An arginine sits at the heart of this site, long, positively charged and surrounded by lysines, and it draws more of the starting binder's side chains than any other target residue. It belongs to a bacterial PTS EIIA type-2 domain, and the binder is a small helical protein. Every structure and every binding effect described here is computed, not measured.

Target sequence: MKDLQDLLQPKAIFLDIAGKDKFDVIHQIITKMGDLGLVQDTVQFEEEVIQREREIPTGLQTGTALPHARSKVVSEIVMAFARLKEGVDFGASDSEPAKLIFLFGVPNDQINEYLKLAAKLCRLLKQKKFRRKLLDAKSANQIIKILSIP
Starting binder sequence: NEERKEEKLEEELEEFRERAEERAKEAEEDGMSPKIVKIILREDYELFRYEFKEDVDVDDPESIRKFLREELRLFKEDIKDILRLVQ

The two are predicted to dock like this:
């Protein structure tokens, strides 16, 4: 978990966002990532994430989603966390609308590192206590603390 | 005490390893990359240690059995999730 904490700055944690569908949510998150300087070319990155999402939806069971893309417009793995006010359909097999969104940008030469992070995150998100902590968190710093599980 | 809890953790982690590796071999036979399977196993071992210390009453055999059963179920779900995310 230490690696997830290292990827998130408090400014890349967006609480209580409202979006009308998953593409709107992706757009809002990527726009904010661009404003923070995490992504060099937000137009290209958004197109890549949307295309990847259309190929195989990234909704996981129990209200979570991991939209992402391999991209030349990032030089290191970048991640943003968003919590949605209302669940949005990300195509999860259990049909649960997603409220917890982890959006990744992955350089083409760091796929294995991304897979390690995604595996750990997917496992944690299966735990009800972990999800509850994220849903109840009051600040970006609390989110970072929750994600600091070793 | 802490020493007893650590000893029980290592026993249960080995049981988890054996049973998860059986399921990992099944996934590899069905075409999953051994490299991806190894990544999933490694991350699930790390989280097993953390969750055992947080959630398990080592003096209650049912607490232990229930934990192991749930962890094996979650490992199988991790395989499915990562297949969705590696593309």
């Amino acid at each position: 978990m230490k690696d997830l904490q290292d990827l998130l700055q408090p400014k890349a944690i967006f609480l209580d966002i409202a979006g009308k569908d998953k593409f709107d949510v992706i757009h809002q998150i990527i726009t904010k990532m661009g404003d923070l300087g995490l992504v060099q070319d937000t137009v290209q990155f958004e197109e890549e994430v949307i295309q990847r999402e259309r190929e195989i939806p990234t909704g996981l069971q129990t209200g979570t989603a991991l939209p992402h893309a391999r991209s030349k417009v990032v030089s290191e793995i970048v991640m943003a966390f968003a919590r949605l006010k209302e669940g949005v359909d990300f195509g999860a097999s259990d049909s649960e609308p997603a409220k917890l969104i982890f959006l990744f940008g992955v350089p083409n030469d760091q796929i294995n590192e991304y897979l390690k992070l995604a595996a750990k995150l997917c496992r944690l998100l299966k735990q009800k206590k972990f999800r509850r902590k994220l849903l109840d968190a009051k600040s970006a710093n609390q989110i970072i603390k929750i994600l600091s599980i070793p | 005490n802490e020493e007893r809890k650590e000893e029980k953790l290592e026993e249960e982690l080995e049981e988890f390893r054996e049973r998860a590796e059986e399921r990992a071999k099944e996934a590899e036979e069905d075409g999953m990359s051994p490299k991806i399977v190894k990544i999933i196993l490694r991350e699930d071992y790390e989280l097993f240690r953390y969750e055992f210390k947080e959630d398990v009453d080592v003096d209650d055999p049912e607490s232990i059995r229930k934990f192991l059963r749930e962890e094996l179920r979650l490992f199988k779900e991790d395989i499915k999730d990562i297949l969705r995310l590696v593309q």

The arginine is the target's Arg123. Around it lie Lys116, Lys120, Lys126 and Lys129, with greasier ground at Leu115, Ala118 and Ala119. The binder covers this surface with its second and third helices. The starting design is the first reference.

Round one makes a single substitution on the binder's helix 2, Glu43Asp, which keeps the negative charge but shortens the side chain by one carbon. It scores far below the reference, which stays in place. Glu43 lies against the target's Lys116, Ala119 and Lys120; Asp43 cannot be placed there with any confidence. The likely reason is reach, since the charge itself is unchanged.

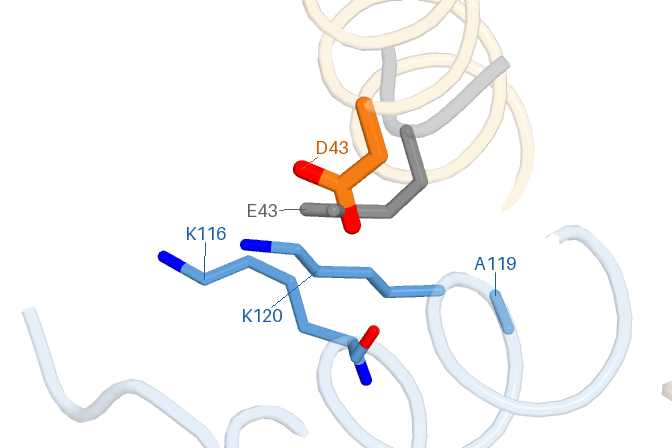
Glu43Asp beside the target's Lys116, Ala119 and Lys120, with the old side chain gray, the new one orange and the target's residues blue. These views use one predicted model apiece and draw its polar contacts as dashes; a bond that most other predictions lack is treated as absent in the text.

Round two tries Leu47Ile, also on helix 2, trading one greasy side chain for another of the same size. The variant scores about level with the reference, which is kept. Both residues touch the target's Lys120, Arg123 and Leu124, so equal bulk and equal greasiness probably serve equally well here.

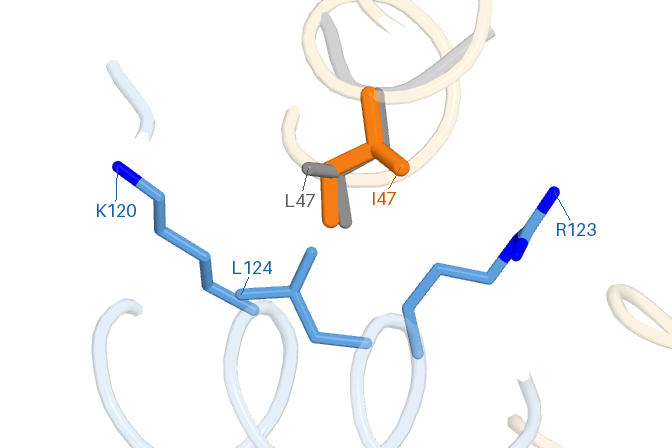
Leu47Ile beside the target's Lys120, Arg123 and Leu124.

Round three combines Glu43Ala on helix 2 with Glu71Asn on helix 3. By the model, the pair is far less likely to bind, and the reference does not change. Glu43 had its place by Lys116, Ala119 and Lys120, and Glu71 a salt bridge with Arg123; neither replacement settles into a trustworthy position. Two acids vanish at once beside a basic surface, which may explain the drop, but this round cannot divide the blame.

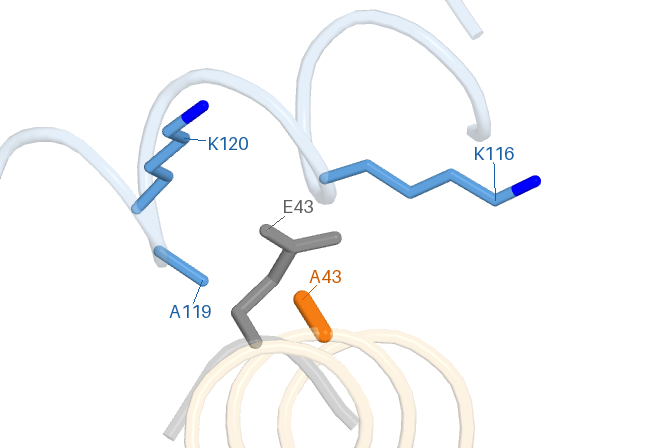
Glu43Ala beside the target's Lys116, Ala119 and Lys120.

Round four brings three substitutions: Val37Ala and Leu47Ile on helix 2, and Val86Ser near the end of helix 3. Together they score above the reference, and all three are carried forward. Residue 37 has no lasting contact before or after. Ile47 keeps Arg123 and Leu124 but lets go of Lys120. Ser86 stays against Leu115, and its backbone gains a hydrogen bond to Arg70. Salt bridges from Asp55 to Lys129 and from Asp78 to Arg123 disappear, so the contacts do not clearly account for the gain.

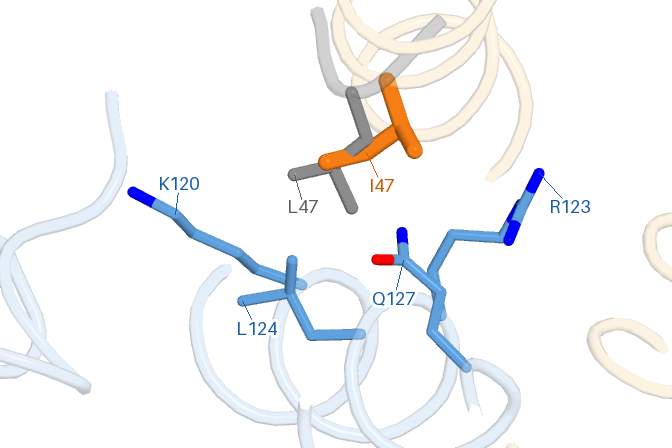
Leu47Ile beside the target's Lys120, Arg123, Leu124 and Gln127.

Round five trims the end of helix 3 with Ile82Val, Leu85Ala and Ser86Ala. The trio scores below the reference, which holds. Val82 still touches Ala119 but loses Ala118. Ala85 gives up Thr58 and Leu66, although its backbone bonds to both His68 and Tyr114. Ala86 keeps Leu115 without the backbone bond to Arg70. Smaller side chains probably leave less greasy surface covered, though the three effects cannot be separated.

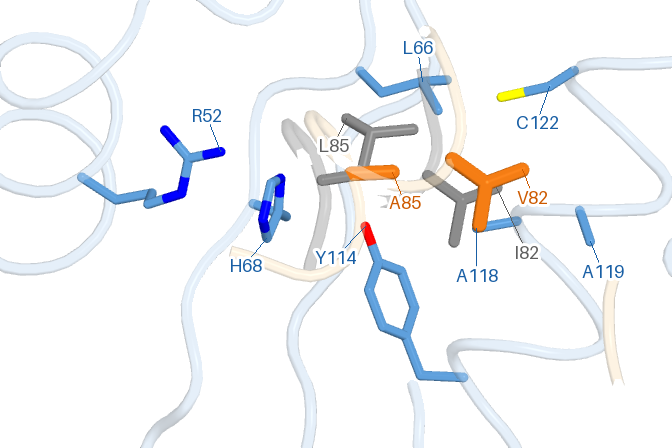
Leu85Ala and Ile82Val, with the target's Arg52, Leu66, His68, Tyr114, Ala118, Ala119 and Cys122.

Round six reverses a charge on helix 2: Arg42Glu. The score is about the same as the reference's, and the reference remains. Arg42 sits near the target's Lys116, positive beside positive; Glu42 removes that clash but forms no lasting contact of its own. Relief without a new partner is perhaps why so little changes.

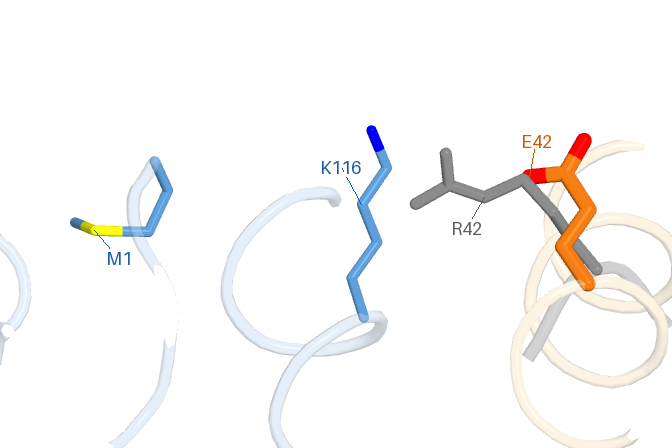
Arg42Glu beside the target's Met1 and Lys116.

Round seven replaces one positive residue with another, Arg49Lys on helix 2. Nothing much separates it from the reference in the model's eyes, and the substitution is not kept. Neither side chain has a lasting contact with the target, so a swap that also preserves charge would be expected to matter little.

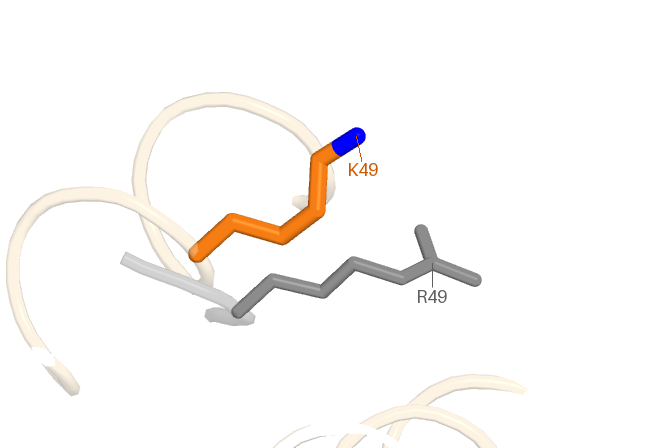
Arg49Lys, with no target residue close enough to be drawn.

Round eight pairs Ile36Leu on helix 2 with Leu74Trp on helix 3. The pair is more likely to bind, by the model, and becomes the reference. Leu36 holds the same neighbor as before, Leu115. Trp74 keeps Arg123 and Lys126 and adds Gln127. A broad aromatic ring can cover more of these long side chains, which is a plausible source of the gain, but the two substitutions are never tested apart.

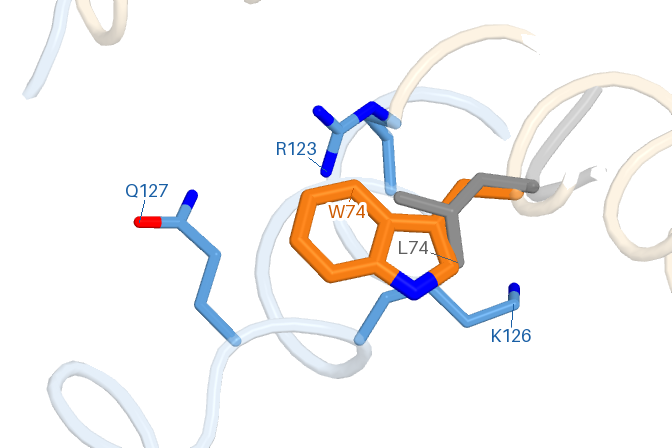
Leu74Trp beside the target's Arg123, Lys126 and Gln127.

Round nine changes Lys35Met and Asp55Asn on helix 2, and Asp78Glu on helix 3. The result falls far below the reference, which is retained. Met35 leaves Asn112 for a slight touch on Lys116. Asn55 loses the salt bridge with Lys129. Glu78 bridges to Arg123 where Asp78 had bridged to Lys126. The whole binder also settles differently, and Ile39 comes away from Leu115. Lost negative charge at position 55 probably hurts, but so many changes together hide the main cause.

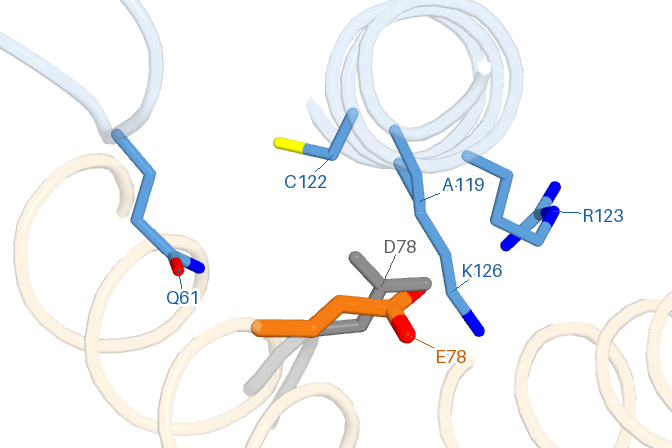
Asp78Glu beside the target's Gln61, Ala119, Cys122, Arg123 and Lys126.

Round ten repeats Asp78Glu, now with Ser86Gly, both on helix 3. Again the score is far below the reference, and nothing is carried forward. Glu78 has only loose contacts with Gln61, Ala119, Cys122 and Arg123, and no salt bridge with Lys126. Gly86 lies loosely by Arg52, Arg70 and Leu115, without the firm backbone bond to Arg70. The longer acid may fit this spot poorly, yet glycine's flexibility could be equally to blame.

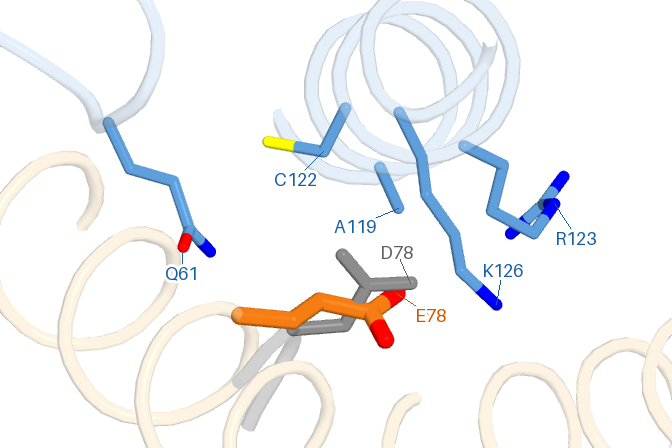
Asp78Glu beside the target's Gln61, Ala119, Cys122, Arg123 and Lys126.

Round eleven places Glu77Arg and Ile82Phe on helix 3. The model puts this pair far below the reference, which stands. Glu77 had rested against Lys126; Arg77 instead hydrogen-bonds to Gln61. Phe82, though larger, keeps Ala118 and Ala119 but loses Cys122. Nearby, Trp74 loses Arg123 and Ser86 loses Leu115. A positive charge brought toward Lys126 is a likely handicap, though the phenylalanine may share in it.

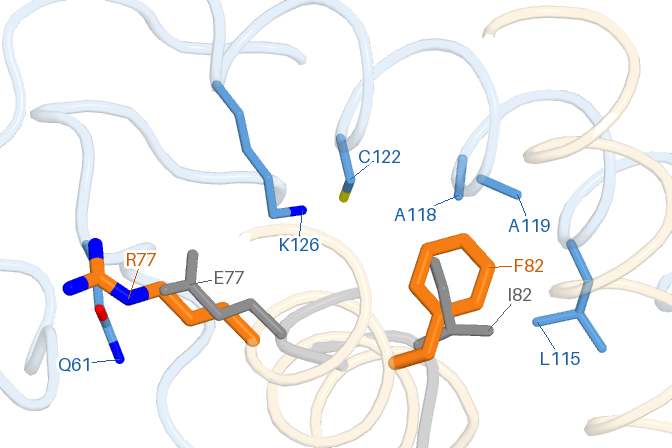
Ile82Phe and Glu77Arg, with the target's Gln61, Leu115, Ala118, Ala119, Cys122 and Lys126.

Round twelve joins Asp44Asn and Tyr50Leu on helix 2 with Leu85Asn on helix 3. This variant is far less likely to bind, by the model, and the reference stays. Asn44 remains beside Arg123 and even hydrogen-bonds to it. Leu50 has only a faint hold on Ile149 and Pro150, where Tyr50 had lain firmly against Ile149. Asn85 still reaches Thr58 and Leu66, but its backbone bond moves from His68 to Tyr114. A polar side chain among greasy neighbors is one plausible cost, not one this round isolates.

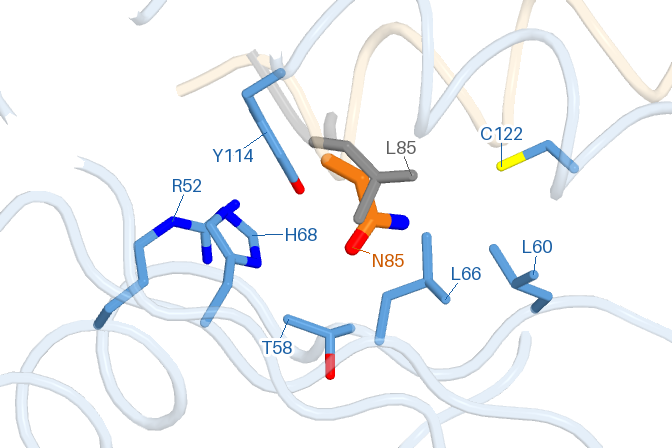
Leu85Asn, with the target's Arg52, Thr58, Leu60, Leu66, His68, Tyr114 and Cys122.

Round thirteen shortens two acids, Glu51Asp on helix 2 and Glu71Asp on helix 3. The score lands below the reference, so neither is adopted. Asp51 keeps a hydrogen bond to Gln127 but loses the salt bridge with Arg123; Asp71 keeps its own salt bridge with that arginine. Asp44 picks up a bridge to Arg123 as well, while Ile39 loses Leu115. Shorter reach at position 51 is the likelier weakness, though the pair was tested only together.

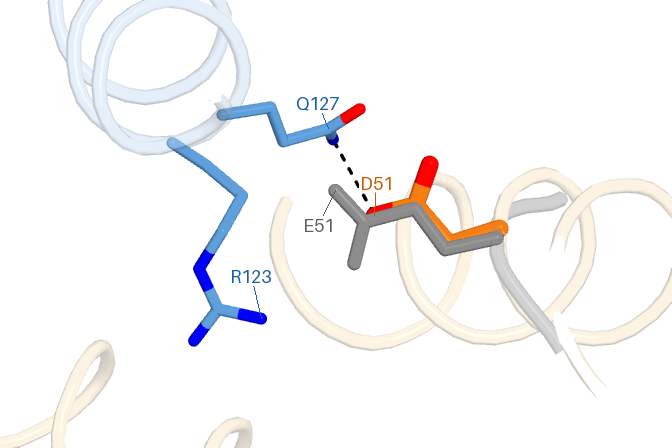
Glu51Asp beside the target's Arg123 and Gln127.

Round fourteen introduces Lys35Arg and Asp44Phe on helix 2, plus Gln87Trp at the binder's last residue. It scores far below the reference, which is unchanged. Before, Lys35 touched Asn112, Asp44 lay by Arg123 and Gln87 met Ile56; afterward, none of the three can be positioned reliably. Replacing an acid beside Arg123 with a neutral ring probably costs attraction, but the other two changes may matter too.

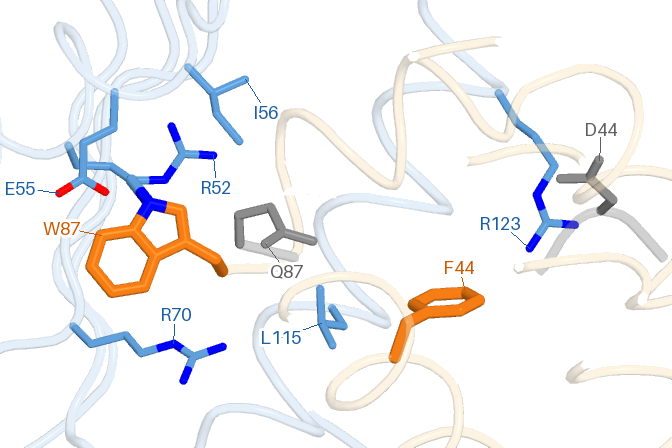
Gln87Trp and Asp44Phe, with the target's Arg52, Glu55, Ile56, Arg70, Leu115 and Arg123.

Round fifteen returns to Glu71Asn on helix 3, this time alone. The variant scores far above the reference and replaces it. Glu71's salt bridge with Arg123 becomes a hydrogen bond from Asn71. Because Glu51 also bridges to Arg123, a further full charge may be unnecessary, and a neutral polar group may suffice. The contacts alone do not explain so large a gain. This solo result also suggests that Asn71 was not what sank round three, although the reference was different then.

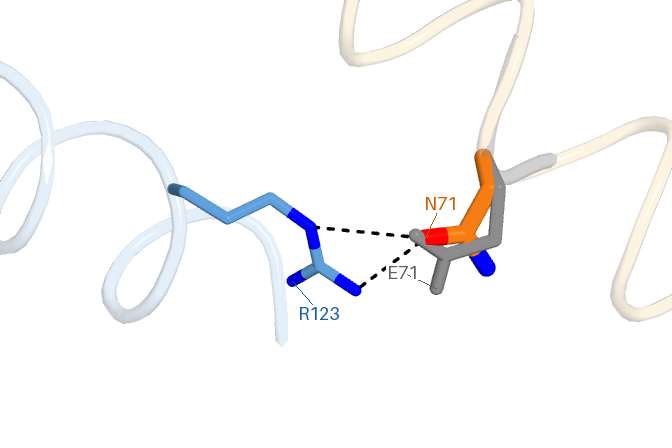
Glu71Asn beside the target's Arg123.

Round sixteen combines Glu21Lys on helix 1 with Glu43Ala and Asp44His on helix 2. The outcome is far below the reference, which keeps its place. Glu21 had no lasting contact, but Glu43 lay against Ala119 and Lys120, and Asp44 against Arg123. None of the new residues finds a dependable position. Removing acids that face basic residues is a reasonable suspect, with the shares of the three left unresolved.

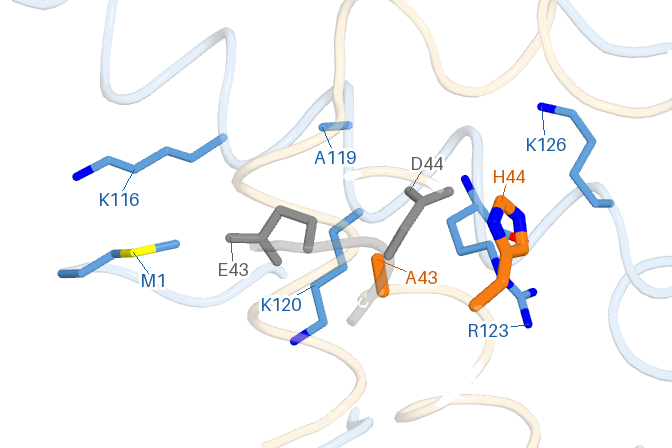
Glu43Ala and Asp44His, laid onto the earlier design's pose, with the target's Met1, Lys116, Ala119, Lys120, Arg123 and Lys126.

Round seventeen sets Lys35Leu on helix 2 beside Arg84Lys and Leu85Glu on helix 3. By the model it is far less likely to bind, and the reference survives. Lys35 had only a light touch on Asn112. Arg84's side chain hydrogen-bonds to the backbone of Pro57 and Gly59, and Leu85 rests on Thr58 and Leu66; the replacements have no reliable placement. A charge put in leucine's greasy spot is probably unfavorable, but the trio does not isolate it.

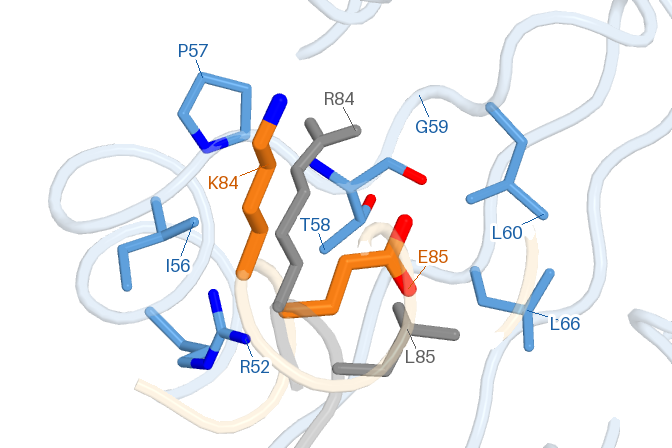
Leu85Glu and Arg84Lys, laid onto the earlier design's pose, with the target's Arg52, Ile56, Pro57, Thr58, Gly59, Leu60 and Leu66.

The best design is therefore the one from round fifteen, carrying Ile36Leu, Val37Ala, Leu47Ile, Glu71Asn, Leu74Trp and Val86Ser. It scores far above the starting design, and its modelled interface is confident.

Final binder sequence: NEERKEEKLEEELEEFRERAEERAKEAEEDGMSPKLAKIILREDYEIFRYEFKEDVDVDDPESIRKFLRENLRWFKEDIKDILRLSQ

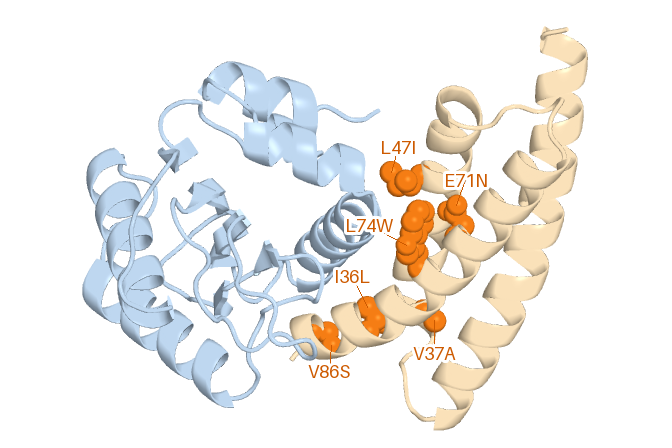
The whole final complex, with the target pale blue, the binder pale orange and the side chains that differ from the start as orange spheres.

For this target, the predictions favor a binder that meets a basic surface with well-placed acids and closes the edges with greasy contacts. On helix 2, position 43 gives the clearest lesson: glutamate is favored, since aspartate alone fails badly and alanine fails in both combinations that include it. Acids at 44, 51 and 55 face Arg123 and Lys129, and every variant that alters them does worse, though always in company. Position 47 accepts leucine or isoleucine, while 42 and 49 tolerate the changes tried and offer little leverage.

On helix 3, asparagine at 71 is the strongest single gain, so more negative charge is not always better near Arg123. Tryptophan at 74 is promising, but it arrived together with Leu36. Aspartate at 78 looks preferable to glutamate, and glutamate at 77 to arginine, again only from combined changes. Isoleucine at 82, arginine at 84 and leucine at 85 anchor the far end; the replacements tried there all accompany losses. Serine at 86 belongs to a successful trio, but its own share is unknown.

What the predictions advise against, then, is shortening Glu43, and, with less certainty, removing acids that face the lysines and Arg123, adding positive charge near Lys126, or placing polar or charged groups where Leu85 meets Thr58 and Leu66.